Substitutions in a nanobody against an Ellagibacter rhodanese-like domain-containing protein

The target, a rhodanese-like domain-containing protein from Ellagibacter: MGFRSWRFCVVLKADNLVQINTPADAEANLDSSDYVFIDLRKADDYKAGHIKGAIAADMDACKGGDFQNGVDTMKAALKDATGSESGADKKLVLICYSGKTYAQAGTNVLSVIGANMDNVFTLEGGMKVWTGATEA

The starting nanobody, numbered sequentially along its chain: EVQLVESGGGLVQPGGSLTLSCAASGSISGMSYMAWYRQAPGKKRELVAGIFSSGKTTYMDSVKGRFTISRDNAKNSVYLQMNSLRAEDTAVYYCAAVRYPPGLFYGYWGQGTLVTVSS

A model of the two together, with the target as the first chain:
Amino acid sequence: MGFRSWRFCVVLKADNLVQINTPADAEANLDSSDYVFIDLRKADDYKAGHIKGAIAADMDACKGGDFQNGVDTMKAALKDATGSESGADKKLVLICYSGKTYAQAGTNVLSVIGANMDNVFTLEGGMKVWTGATEA
Amino acid sequence: EVQLVESGGGLVQPGGSLTLSCAASGSISGMSYMAWYRQAPGKKRELVAGIFSSGKTTYMDSVKGRFTISRDNAKNSVYLQMNSLRAEDTAVYYCAAVRYPPGLFYGYWGQGTLVTVSS
């Protein structure tokens, strides 16, 4: 009677992010139409300065437990940027403060809305370590 | 800890209907999201339909108008009504549930139930 061991529970933390994109890789692709850079930080921080061409999808409420807000916010941002609520065939690079908890929230949201998770990346080190092009 | 057990899969002719059921071993009232995913042999798992605790639903484009997801918290169950089935709907169907307390993400998967659409 070993059937009790077949239960599944997945806890996603920052250390379990799907894929990492380095600052150098991100800089090389800032102007690529195959990429969408998504800034998950609070809206005011995005407005104060963000990676060139990045779109805003504030995950603060989602990180705090409002998962439906996270899903609605991400779907709207992706629809506007790509024509698809799930990101189409674009490579999606998630930007947070340090590449951890906001990126975890964004990754969880993308998995639920049915994004192609092979195309989801987290910018290593987030805005804390970014030295490339920015805009306001 | 929550276990999800799917049932209702089987062999059905094109144009037929099936109802999939997903019974949870515990309360689903705390689940932020419940969904059906499917995986055909050699393919990636894909979202079929989802339902939030608010009752809001979402569907993949190819099943809209044919499939209906519903949720019964009193019975700790979620259902997928599948109508007008096609050969491309053949897959193992998985029930999934998400609990999302602040800072954490718990995902639960069932074992799957096979749906075969063939004459």

All structures and binding effects were predicted from modelled interfaces, and none was measured.

1. Ser32→Asp with Phe105→Asp in the binder was expected to lower affinity sharply. Ser32 in CDR1 had only grazed target Phe67, but Phe105 in CDR3 had nestled against target Leu12, Phe67, Asn108 and Val112. The variant could not be placed reliably, plausibly because a carboxylate is costly to bury in such a greasy patch. The starting sequence remained the working design.

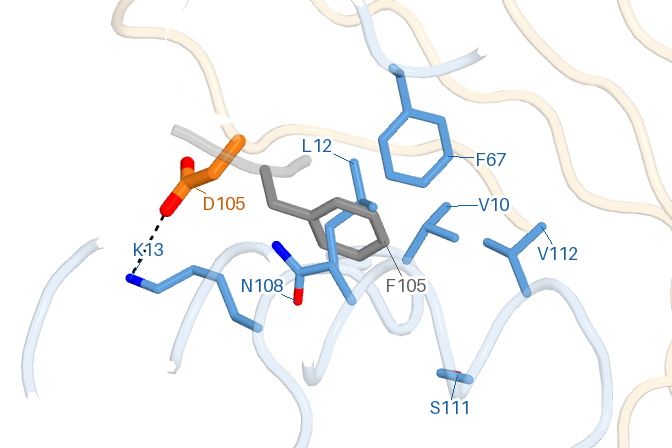
Phe105→Asp, with the old side chain gray, the new one orange and target residues in blue, including Leu12, Phe67, Asn108 and Val112. Only one of the repeated predictions is pictured each time, with dashes for its possible hydrogen bonds; a bond that most other predictions lack is treated as absent in the text.

2. The variant carrying Tyr33→Arg and Pro102→Glu was predicted to be a far worse binder than the working design. Tyr33 in CDR1 had rested on target Phe67 and Val112, and Pro102 in CDR3 on target Gly64. No convincing complex emerged. Both substitutions put flexible, charged side chains where rings had met uncharged surface, so either could have been responsible.

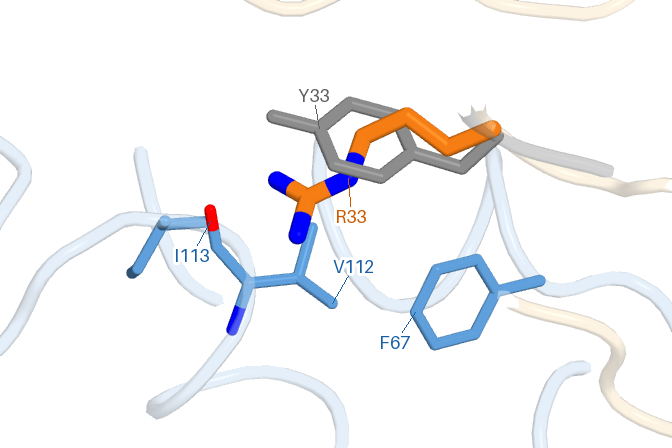
Tyr33→Arg, laid onto the earlier design's pose beside target Phe67, Val112 and Ile113.

3. Under Phe52→Asn and Phe105→Leu, predicted affinity fell steeply. Phe52 in CDR2 had lain against Gln68 and Val71 on a target helix, while Phe105 covered the patch around target Phe67. Leucine kept the hydrophobic character but not the broad ring, and asparagine kept neither. Lost packing was a likely cause, although the variant's position was too uncertain to show it.

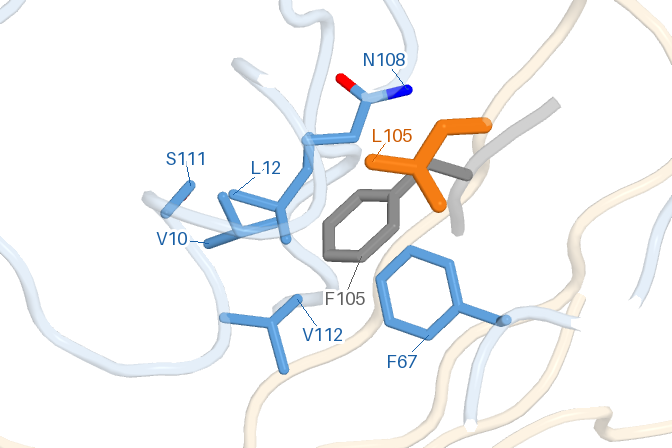
Phe105→Leu among target Leu12, Phe67, Asn108 and Val112.

4. For Phe105→His with Tyr106→Arg, the prediction was much weaker binding. These CDR3 neighbours had both met largely nonpolar surface, Tyr106 at Cys9 and Val11 in the target's N-terminal loop. The model gave no dependable new contacts, but a more polar ring and a positive charge would presumably give up their water less readily.

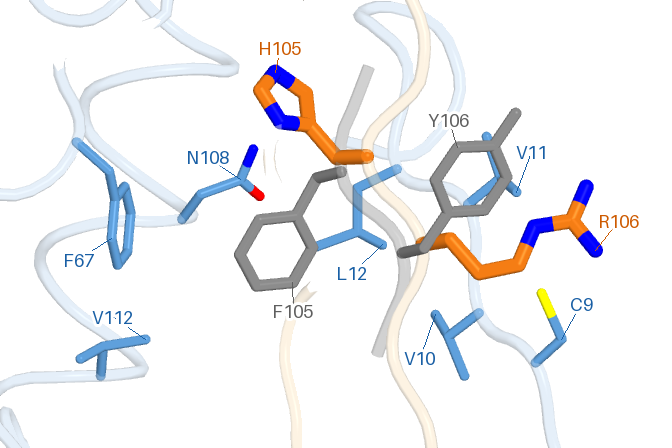
Phe105→His and Tyr106→Arg, overlaid on the earlier pose with target Cys9, Val11, Leu12 and Phe67.

5. Tyr106→Glu and Tyr108→Asn were expected to reduce affinity greatly. Both CDR3 tyrosines had leaned on target Cys9, with Tyr106 also reaching target Val11. The variant found no well-defined binding mode. Smaller, polar side chains probably offered too little cover for this hydrophobic stretch, though their separate costs were unresolved.

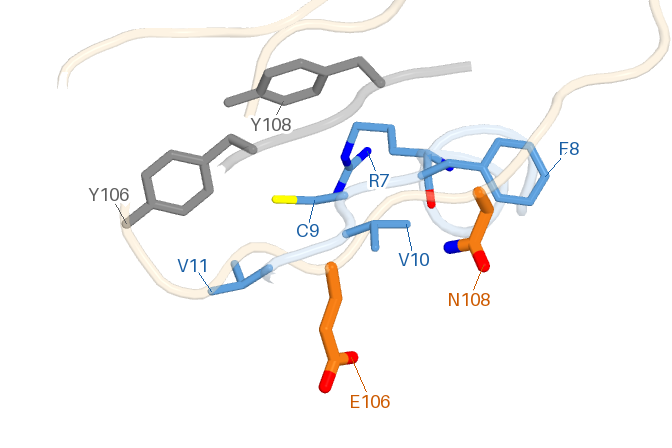
Tyr106→Glu and Tyr108→Asn, superimposed on the earlier pose near target Phe8, Cys9, Val10 and Val11.

6. With Ser32→Leu and Gly107→Ser, the nanobody was modelled as a far poorer binder than the working design. Ser32 had made only glancing contact with target Phe67, whereas Gly107 in CDR3 had formed a main-chain hydrogen bond with the backbone of target Val10. Serine can in principle make that bond too, and without a trustworthy pose the contacts did not explain the loss.

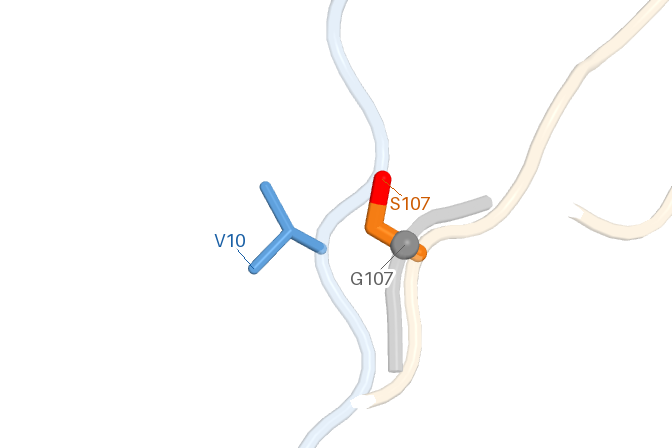
Gly107→Ser, laid onto the earlier pose next to target Val10.

7. Under Tyr100→Asp and Gly103→Ile, both in CDR3, computed affinity dropped a long way. Tyr100 had hydrogen-bonded to the backbone of target Cys62 and lain against that residue, Gly65 and Phe67, while Gly103 just brushed target Lys63. The variant's placement was uncertain. Aspartate lacks tyrosine's reach and flat face, and isoleucine may also have strained the loop.

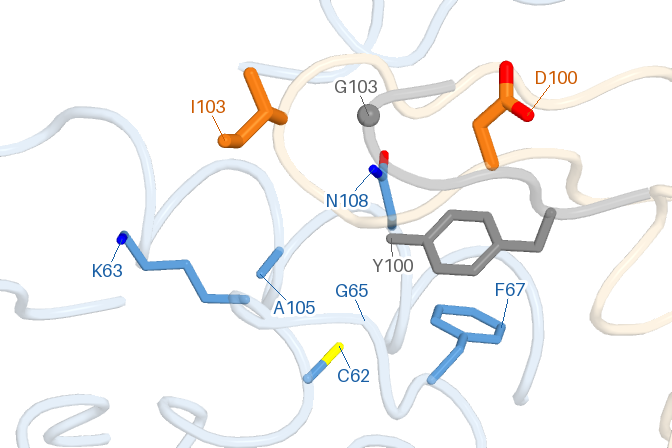
Tyr100→Asp and Gly103→Ile with target Cys62, Lys63, Gly65 and Phe67.

8. For Ser53→Asp in CDR2 and Arg99→Tyr in CDR3, the affinity prediction pointed down. Neither original residue had held a persistent contact with the target, and the variant could not be positioned with confidence, so the contacts offered no explanation.

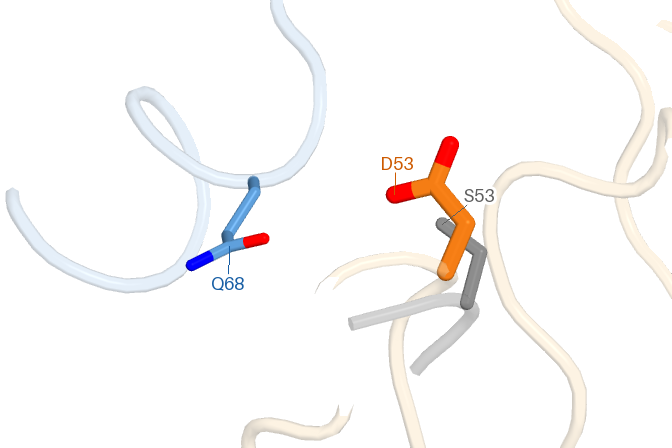
Ser53→Asp beside target Gln68.

9. Val98→Lys with Gly107→Ser was expected to weaken binding severely. Val98 in CDR3 had sat at the edge of target Phe67 and Val112, where a long, charged side chain would probably be awkward. No reliable complex was obtained, however, and the glycine that bonded to target Val10 had again become serine, so lysine could not be blamed alone.

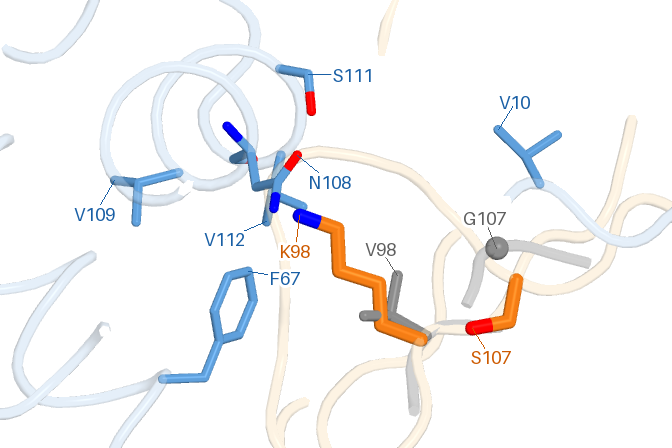
Val98→Lys and Gly107→Ser, overlaid on the earlier pose with target Val10, Phe67 and Val112.

10. The Ser32→Asp and Gly107→Leu variant was predicted to be a better binder, and it became the working design. Asp32 made no lasting target contact. Position 107 gave up its backbone hydrogen bond, and the leucine lightly touched target Val10, Val11 and Leu12. A nonpolar side chain may suit that stretch, though such slight contacts hardly accounted for the gain. Since Asp32 was tolerated here, Phe105→Asp looked the likelier cause of the loss in trial 1.

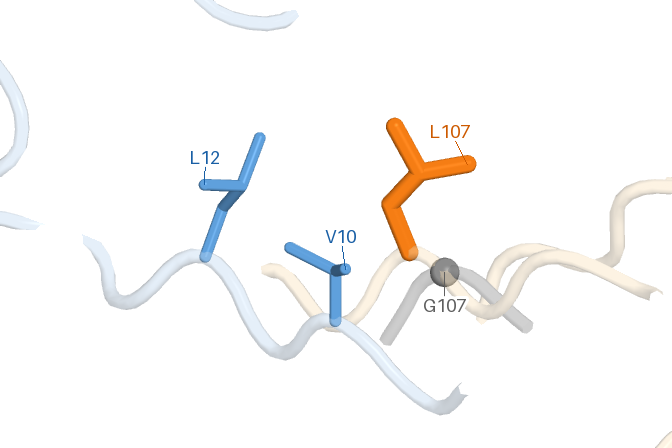
Gly107→Leu alongside target Val10 and Leu12.

11. Under Phe52→Tyr and Leu107→Thr, predicted affinity moved sharply downward. Phe52 had fitted against target Phe67, Gln68 and Val71, where an added hydroxyl might have lacked room. Threonine brought a shorter, more polar side chain to the position skimming target Val10 to Leu12. With no credible pose, the two possibilities could not be separated.

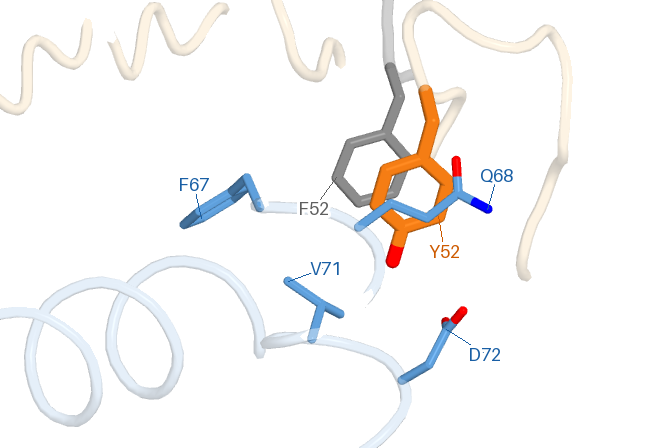
Phe52→Tyr with target Phe67, Gln68, Val71 and Asp72.

12. For Tyr33→Phe with Thr58→Asp, the prediction was stronger binding, and both were carried forward. Phe33 kept the contacts with target Phe67 and Val112, so the hydroxyl appeared dispensable. In CDR2, Thr58's hydrogen bond to target Lys75 became a salt bridge from Asp58, although the new charge also lay near target Glu85. The ion pair, the more hydrophobic ring or both may have outweighed that repulsion.

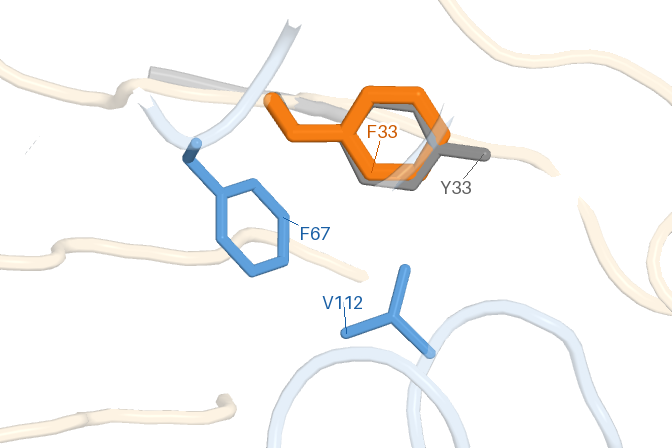
Tyr33→Phe beside target Phe67 and Val112.

13. Phe52→Val and Leu107→Val were expected to cost a great deal of affinity. Both preserved hydrophobicity while shortening the side chain and branching it close to the backbone. Valine may have fallen short of target Gln68 and Val71 from position 52, or of target Val10 to Leu12 from position 107, but the modelled complex was too uncertain to tell.

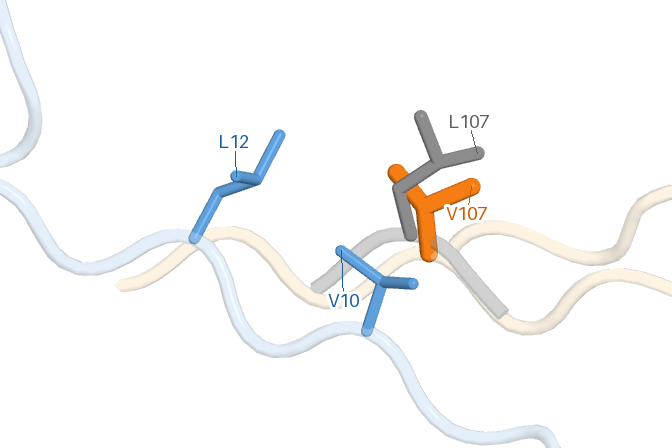
Leu107→Val near target Val10 and Leu12.

14. The Tyr106→Trp and Leu107→Phe variant was predicted to bind about as well as the working design, which was retained. Tyr106 had rested on target Val11, whereas tryptophan met Leu12. Phe107 exchanged leucine's light touch on the target loop for packing against target Val112. These positions apparently accommodated larger rings together, rearranging their contacts without a net benefit.

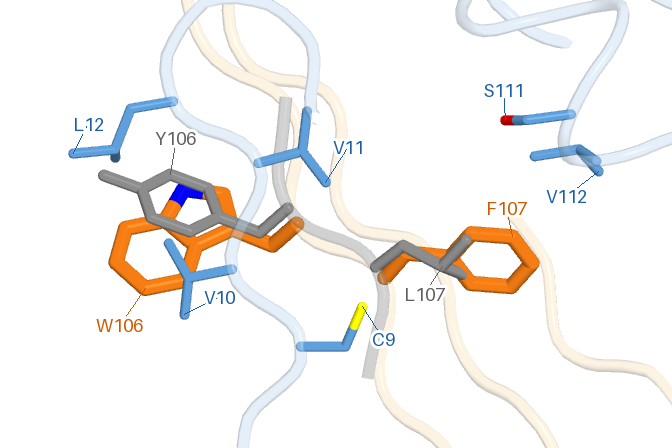
Tyr106→Trp and Leu107→Phe among target Val10, Val11, Leu12 and Val112.

15. With Phe52→Leu and Phe105→Trp, computed affinity fell heavily. In the working design, Phe105 sat against target Phe67, Asn108 and Val112 and shared a backbone hydrogen bond with target Lys13. The variant had no secure pose. Tryptophan may have been too bulky there, or leucine a poor substitute for the ring on target Gln68 and Val71.

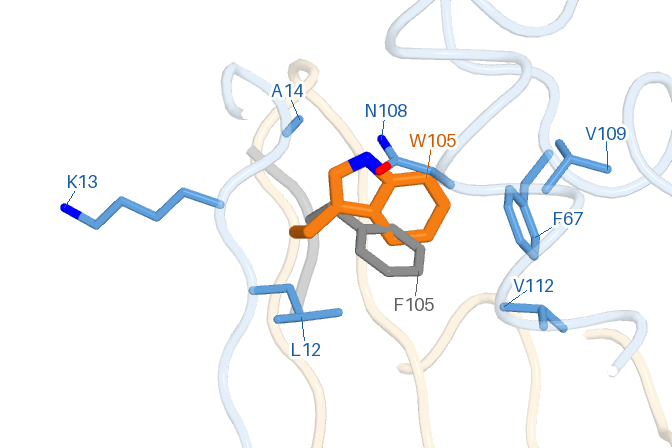
Phe105→Trp, superimposed on the earlier pose with target Lys13, Phe67, Asn108 and Val112.

16. For Lys56→Arg with Leu107→Glu, predicted affinity was lower. Arg56 in CDR2 preserved lysine's packing against target Gln68 and its salt bridge to target Asp72. Glu107 settled against target Val11, and elsewhere binder Tyr100 lost its packing against target Cys62. A charge beside the nonpolar loop may have unsettled CDR3, although glutamate was not tested alone.

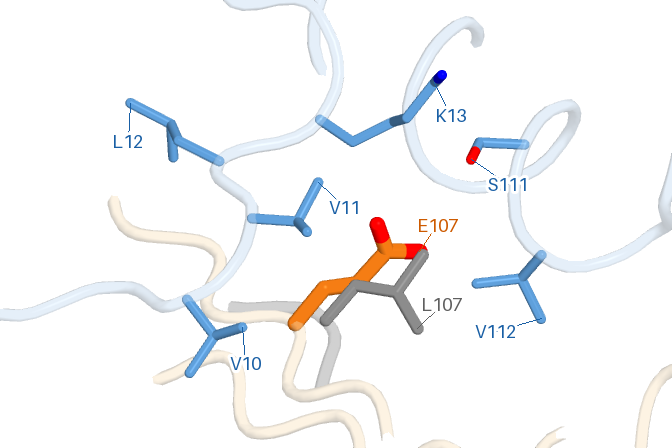
Leu107→Glu with target Val10, Val11, Leu12 and Lys13.

17. Arg99→Tyr and Pro101→Arg were expected to raise affinity, and both entered the working design. Neither CDR3 position contacted the target consistently before or after, but binder Pro102 gained packing against target Gly65. That suggested an indirect effect on the loop's shape. Arg99→Tyr had also been part of the unfavorable pair in trial 8, so it could not simply be given the credit.

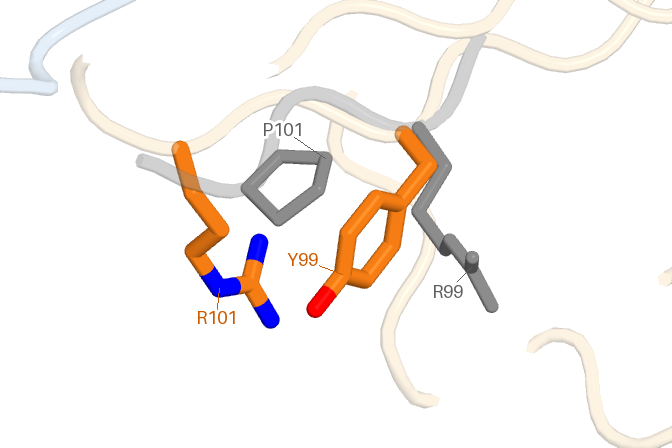
Arg99→Tyr and Pro101→Arg, with no target residue close enough to be drawn.

18. The Asp32→Glu and Tyr108→Lys variant was predicted to be a far worse binder than the working design. Glu32 pressed against target Phe67, which aspartate had only grazed, but Lys108 scarcely reached target Cys9, whereas tyrosine had lain on Val11. The binder shifted, bringing its Leu104 onto target Lys13 and its Phe105 onto target Cys62 and Gly65. Binder Tyr100 lost both its hydrogen bond and its packing with target Cys62. The lost tyrosine contacts seemingly outweighed the new ones, even with binder Asp58 now clear of target Glu85.

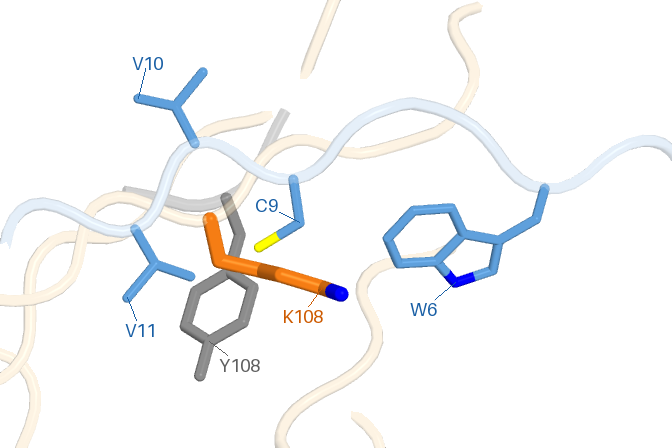
Tyr108→Lys near target Trp6, Cys9, Val10 and Val11.

The best design overall came from trial 17 and was predicted to bind far better than the start, with a confidently modelled interface. It carried Ser32→Asp, Tyr33→Phe, Thr58→Asp, Arg99→Tyr, Pro101→Arg and Gly107→Leu.

Its sequence: EVQLVESGGGLVQPGGSLTLSCAASGSISGMDFMAWYRQAPGKKRELVAGIFSSGKTDYMDSVKGRFTISRDNAKNSVYLQMNSLRAEDTAVYYCAAVYYRPGLFYLYWGQGTLVTVSS

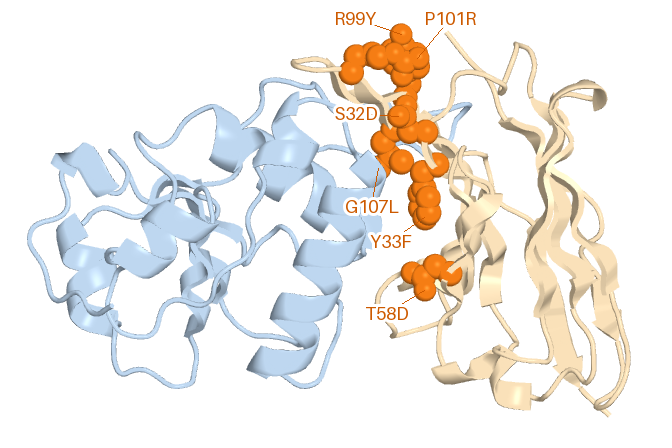
The whole final complex, with the target pale blue, the binder pale orange and the side chains that differ from the start as orange spheres.

The predictions favored a hydrophobic centre over target Phe67 and Val112, built from binder Phe33 and Phe105, with Val98 also meeting target Phe67. Around it they favored keeping binder Phe52 on target Gln68 and Val71, binder Tyr100 bonded to the backbone of target Cys62, and binder Pro102 against target Gly64 and Gly65. Along the helix, polar partners suited: binder Ser54 for target Gln68, a positive residue at binder position 56 for target Asp72, and binder Asp58 for target Lys75. The target's N-terminal loop was best served by aromatics at binder positions 106, 108 and 109, with leucine at 107, while binder Tyr99 and Arg101 together seemed to help indirectly.

Because substitutions came in pairs, these individual preferences remained inferences. On that footing, the predictions argued against exchanging the binder's contacting rings for charged or small polar side chains, putting short or polar residues in place of its Leu107, or altering its Phe52 and Phe105, where even conservative replacements appeared only in variants expected to bind far more weakly.